The target is a thioesterase domain-containing protein from Campylobacterales.

Target sequence: MEQLNYYPVRVYYEDTDCGGIVYHANYLKFCERARSEAFFQKGRLPESDEYSFVVKKIEAEYFTPAKLGDSLQVFTQTLEVKGASLSLKQEIWRQDTQSKKEEKIFTLTALIVCIKNGHAVKIPTTMKSQLIWS

Starting minibinder: SELERLRREAARAKRELLRAKARFVEAERNNGPDSPETEETEAELERAIEEYAVALREYSDARQEERRRQ

A model of the two together, with the target as the first chain:
């Protein structure tokens, strides 16, 4: 059975600005946590001594702001895996615990590149199998 | 159902990925990283990875869409 690739987040004061809504850059933090969590659950780090993964490009869209106390779910899906890069889509949805309705908060598409010694390098083929989020 | 069909296709693609990975690891261990056998099995593994990524994306899209409708 493939794992469901979503990550729960509770919005706390530290995530919000003075207006009580999540500061826009913190959605990227939630997305990064979601990507990393798949590795942590397998007892691994999302990097190694030899290889790092860096975000080269993000396209983001903001829909409805999340607020203090909101329960969010981050969904992550791999779109494409190439030789030295992968692209993925992440969505953040608010869960209304009373109505069970969900509301879209934020989406991103990210291009991530494998780096070794400061240079883009081919992702080791065995490592690619670990980069398929569902 | 279509969702169940997509789930089965993703599962099959994952099994093929695991088989291809095993063949590549064995080839590299036995023949070294630059042998023709290692290159051939690596190419097979690359194809299996791509096929699995596509199958899993189709399943995940369908599952997410059904969840939103409910």

All structures and binding outcomes here are computed predictions; none has been measured experimentally.

Trial 1 makes two mutations in the binder's second helix, I49->H and R68->F. I49 rests against the target's K128, and R68 against its W93. The variant is predicted to bind worse, so the starting design remains the incumbent. No reliable pose emerges. Histidine may replace isoleucine's nonpolar surface poorly, but either mutation could be responsible.

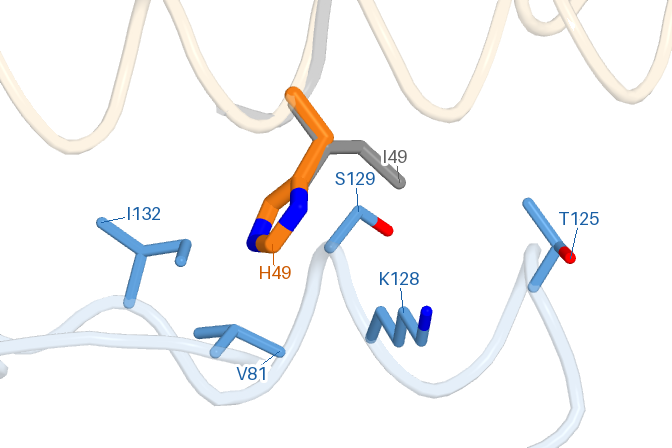
I49->H overlaid on the incumbent's pose near target K128 and I132, with the old side chain gray, the new one orange and target residues blue. The close-ups each come from a single predicted structure, whose polar contacts are dashed; the text goes by what most predictions agree on, which may be fewer bonds.

Trial 2 reverses a charge in the first helix with K21->E, where the lysine lies against target T126. Predicted binding is about the same, and the incumbent stays. The glutamate hydrogen-bonds to target S129, while binder Q64 loses contact with target F75. A positive charge appears unnecessary at position 21.

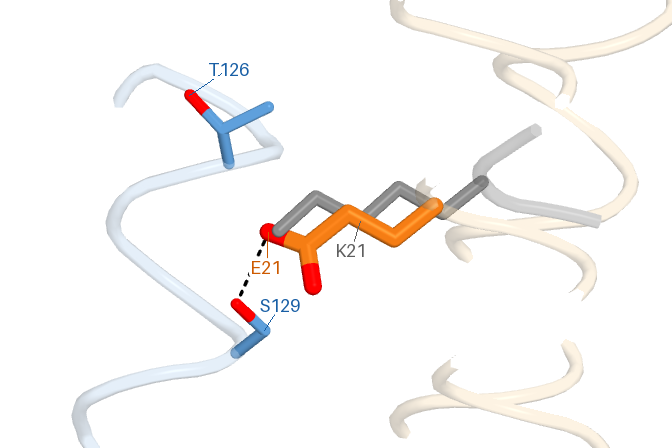
K21->E with target T126 and S129.

Trial 3 combines K14->R, K21->H and R63->E. In the first helix, K14 grazes target E2 and K21 meets target T126; in the second, R63 lies on target L4. The modelled interaction gets weaker, and the set is discarded. The pose is uncertain, though a carboxylate may be a poor neighbour for L4.

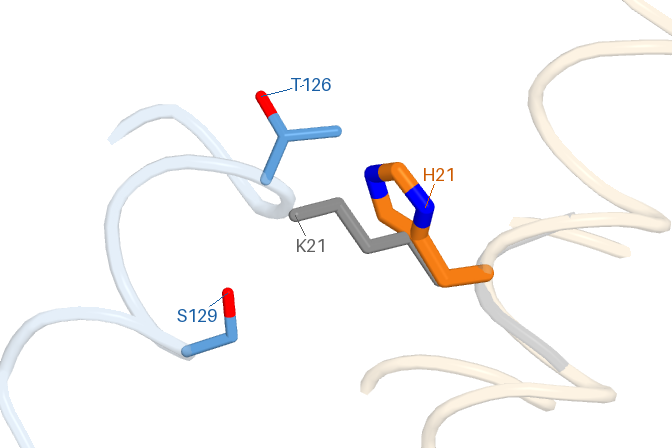
K21->H overlaid on the incumbent's pose beside target T126 and S129.

Trial 4 tests K14->T alone, at that marginal contact with target E2. It is expected to hurt and is not kept. The variant has no dependable pose, and so light a contact hardly explains the result. Threonine's low helix propensity or the loss of a positive charge near E2 may contribute.

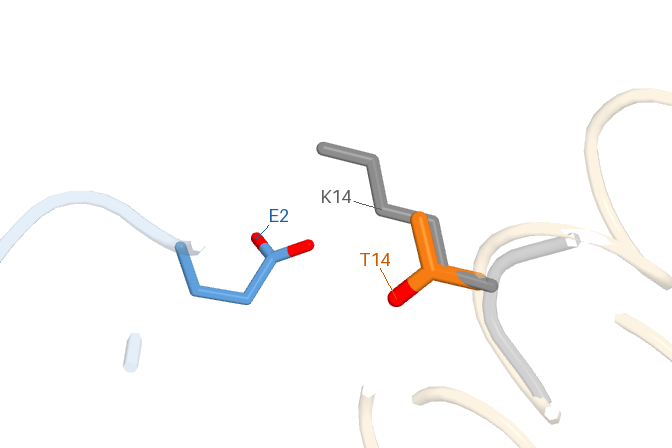
K14->T overlaid on the incumbent's pose near target E2.

Trial 5 brings L56->A, R57->M and R67->K to the second helix. L56 touches target S134. R57 lies along target Q77 and L79 and hydrogen-bonds with both, while R67 contacts target F75 and forms a salt bridge with E102. Predicted binding is essentially unchanged, so the incumbent stands. A56 only brushes target I132 and S134, M57 keeps contact with Q77 alone, and K67 preserves the salt bridge. New hydrogen bonds, from binder Y52 to target S134 and binder Q64 to target Y6, may offset the losses.

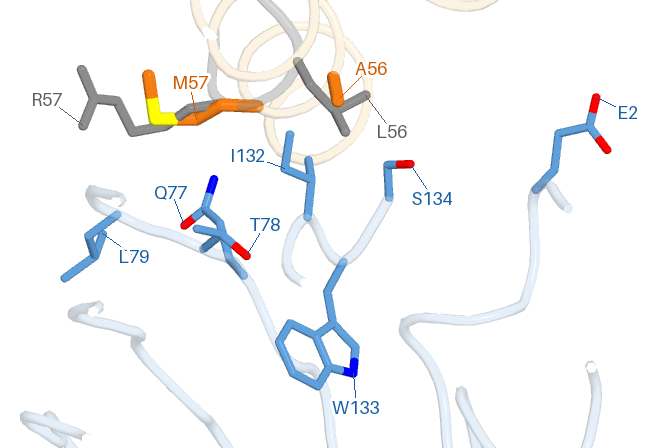
R57->M and L56->A with target Q77, L79, I132 and S134.

Trial 6 makes E50->M at a second-helix position with no consistent target contact. The predicted outcome is level with the incumbent, and the mutation is dropped. The variant's pose is uncertain, so this says little about what methionine does there.

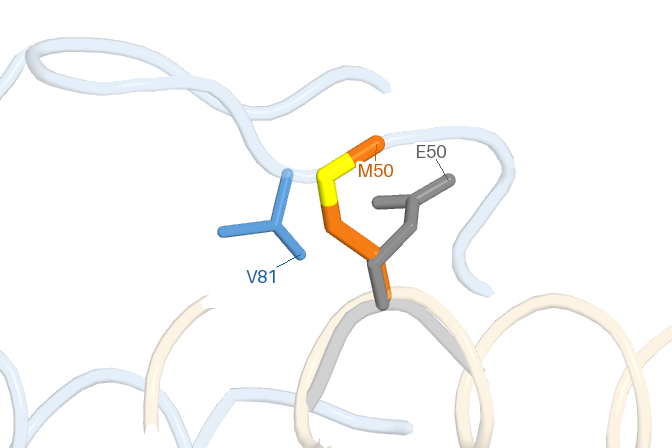
E50->M overlaid on the incumbent's pose near target V81.

Trial 7 tries L56->N, replacing the leucine that rests on the target's C-terminal S134. This is predicted to strengthen binding, and the variant becomes the incumbent. The asparagine contacts target I132 and S134 and hydrogen-bonds to the backbone of W133, while binder I49 gains contact with target T125. A loop leaves backbone groups available for pairing, and a short amide probably helps by supplying a partner that leucine cannot.

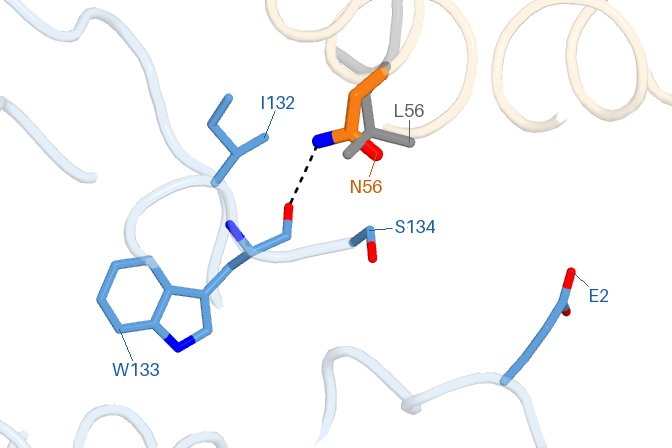
L56->N with target I132, W133 and S134.

Trial 8 introduces Q64->L toward the end of the second helix. In the incumbent, Q64 lies on target F75 and hydrogen-bonds to E91. The modelled interaction holds steady, and the mutation is not adopted. The leucine finds no stable contact, but binder R67 gains a hydrogen bond to target Q73, which may compensate.

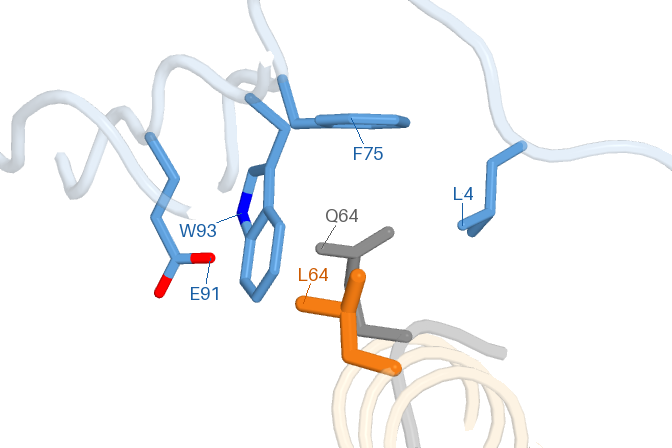
Q64->L with target F75, E91 and W93.

Trial 9 pairs R57->A with R63->F. R57 runs along target Q77 and L79 and hydrogen-bonds to the L79 backbone, whereas R63 now only skims target L4 and N5. The pair is predicted to bind worse and is set aside. A57 is left with a backbone hydrogen bond to Q77, and F63 settles on L4. Binder R67 leaves target F75 and bonds to Q73, and binder R68 gains a salt bridge with target E102. Removing the long side chain at 57 plausibly costs more than these gains return, although neither mutation is isolated.

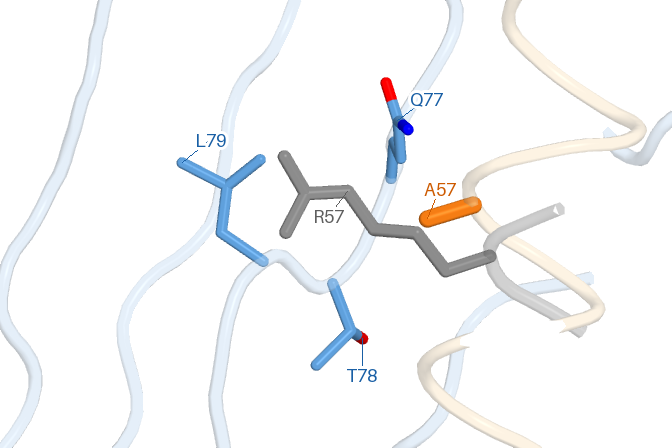
R57->A with target Q77, T78 and L79.

Trial 10 combines K21->E, Y52->R and R57->V. K21 touches target T126, Y52 lies on target I132 and hydrogen-bonds to S134, and R57 engages target Q77 and L79. The modelled interaction gets much weaker, with no trustworthy pose, and the incumbent stays. Since K21->E was neutral on the starting design, suspicion falls on the other two. Valine, like alanine, may be too short at 57.

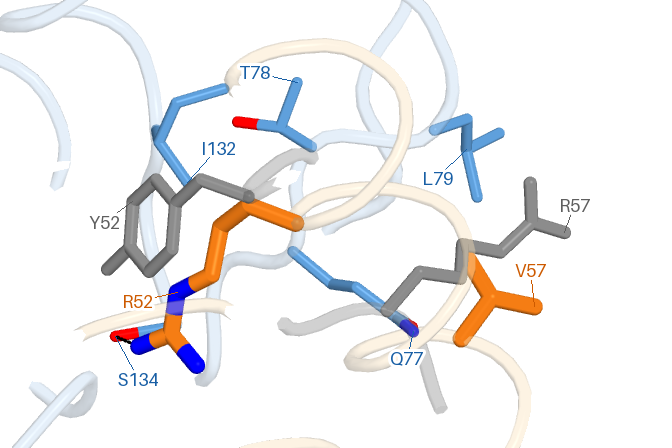
R57->V and Y52->R with target Q77, L79, I132 and S134.

Trial 11 places a proline in each helix with F24->P and E46->P. F24 rests on target T126, while E46 hydrogen-bonds to target T125 and forms a salt bridge with K128. These mutations are expected to hurt badly and are rejected. No clear pose is found. Proline lacks the backbone NH that a helix needs, so the pair probably distorts the binder as well as removing contacts.

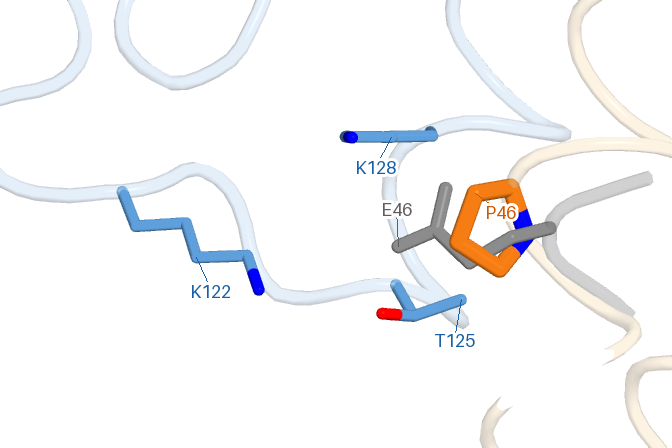
E46->P overlaid on the incumbent's pose near target K122, T125 and K128.

Trial 12 makes E46->D, shortening the side chain that engages target T125 and K128 while keeping its charge. The mutation is predicted to weaken binding, so glutamate stays. The pose is unreliable, but charge alone seems insufficient: aspartate may not reach both partners, and it is also less suited to a helix.

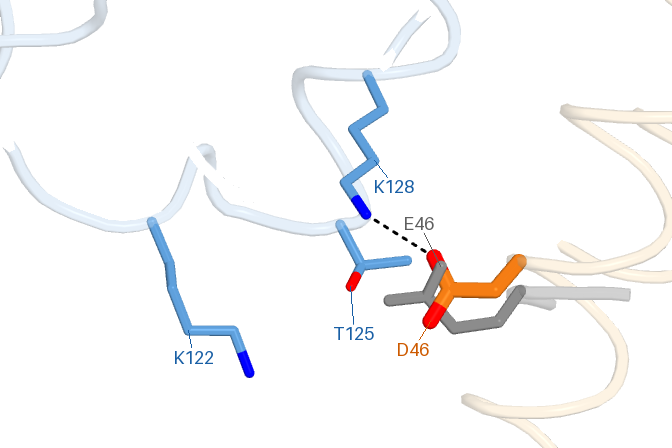
E46->D with target K122, T125 and K128.

Trial 13 makes A53->V, Y59->F and Q64->L along the second helix. A53 touches target I132, Y59 has no regular contact, and Q64 meets target F75 and E91. The variant is predicted to bind better, and all three mutations pass into the new incumbent. V53 stays on I132, F59 remains free of steady contacts, and L64 now lies on F75. Binder R67 trades F75 for a hydrogen bond to target Q73, and binder N56 loses touch with I132. Valine may cover I132 more fully than alanine. Q64->L was neutral alone, so the gain probably needs at least one of its companions.

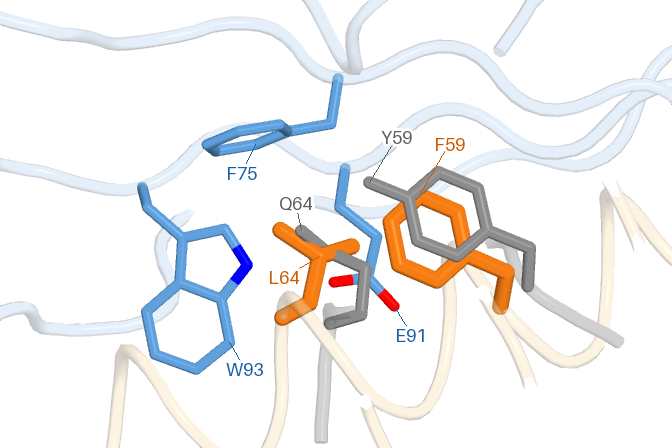
Q64->L and Y59->F with target F75, E91 and W93.

Trial 14 combines K21->D, Y52->F and S60->A. Here K21 contacts target T126 and hydrogen-bonds to S129, Y52 lies on target I132, and S60 lightly touches target Q77 and S134. Binding is predicted to be far worse, and none is kept. Without a credible pose the cause is unresolved. Aspartate may be too short at 21, and the other mutations each remove a hydroxyl.

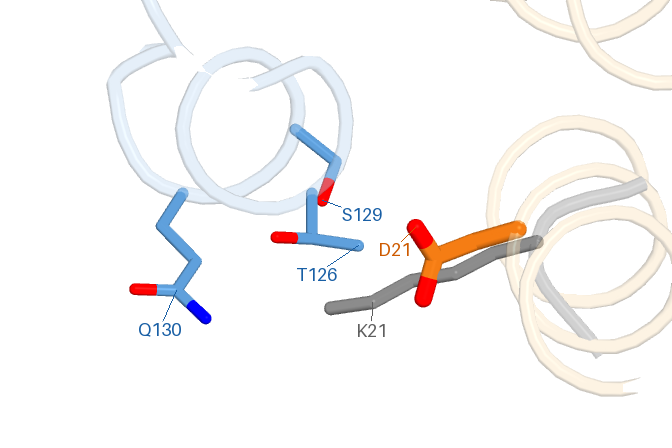
K21->D with target T126, S129 and Q130.

Trial 15 pairs Y52->K, at the contact with target I132, with R63->Y, at the contact with target L4. The modelled interaction gets much stronger, and this variant takes over as the incumbent. K52 keeps the I132 contact, presumably through its aliphatic stem. Y63 spreads across target Q3, L4 and F75 and hydrogen-bonds to Q3. Binder F59 and S60 now reach L4 and binder I49 reaches I132, although binder R57 loses its backbone bond to target Q77. Tyrosine plausibly suits this mixed surface by offering both a ring and a hydroxyl. Phenylalanine at 63 touched only L4, but in a different background, and the share due to K52 is unknown.

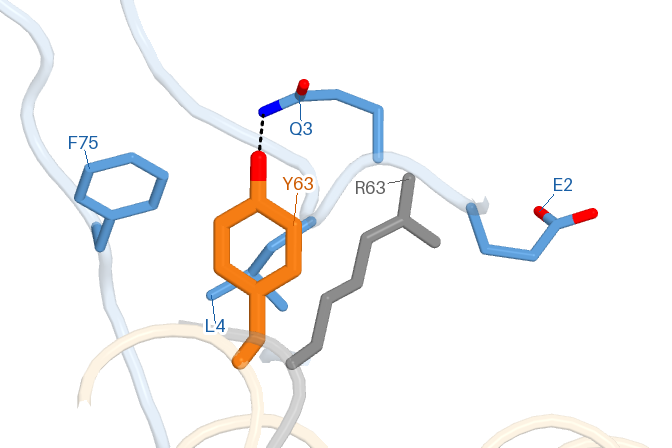
R63->Y with target E2, Q3, L4 and F75.

Trial 16 makes K52->D, N56->E and L64->G. K52 lies on target I132, N56 bonds to the target's W133 backbone and touches S134, and L64 now nestles among target L4, F75 and W93. The set is predicted to weaken binding and is not retained. The binder adopts a different pose, with D52 hydrogen-bonded to target Q77, E56 against the same residue and G64 making no lasting contact. Losing both the hold on the target's C-terminus and the leucine's nonpolar packing probably undermines the earlier arrangement.

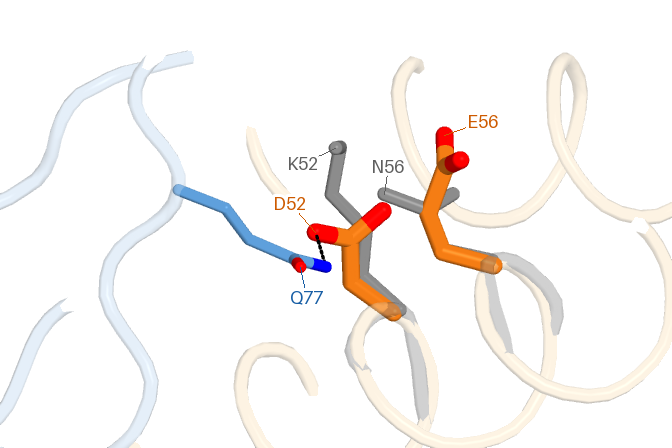
N56->E and K52->D near target Q77, with the earlier binder overlaid on the new pose.

The best design overall comes from trial 15. It carries Y52->K, A53->V, L56->N, Y59->F, R63->Y and Q64->L, and is predicted to bind far better than the starting design, with a confidently modelled interface.

Final sequence: SELERLRREAARAKRELLRAKARFVEAERNNGPDSPETEETEAELERAIEEKVVANREFSDAYLEERRRQ

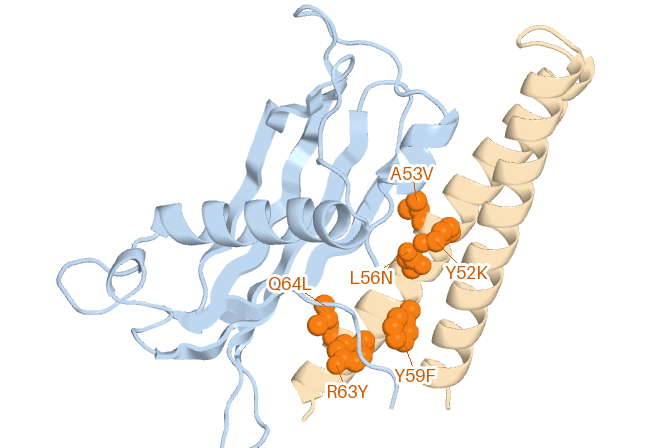
The whole final complex, with the target pale blue, the binder pale orange and side chains that differ from the start as orange spheres.

The predictions favor a binder whose second helix links three regions of the target. At the target helix bearing T125 to S129, they favor a full-length glutamate at binder position 46, alongside E42 and nonpolar contacts from L17, F24, L45 and I49. At the target's C-terminus, they favor a short amide at 56 to pair with the W133 backbone, the only gain traced to a single mutation, with aliphatic surface at 49, 52 and 53 over I132. At the patch formed by target L4, F75 and W93, they favor tyrosine at 63, supported by F59, L64 and R67, though these were not shown to help individually. Between these regions, a long side chain at 57 appears to suit target Q77 and L79.

The predictions argue against threonine at 14, aspartate at 46 and prolines within the helices. On the weaker evidence of combined mutations, they also disfavor short side chains at 57, acidic residues at 52 and 56, and glycine at 64.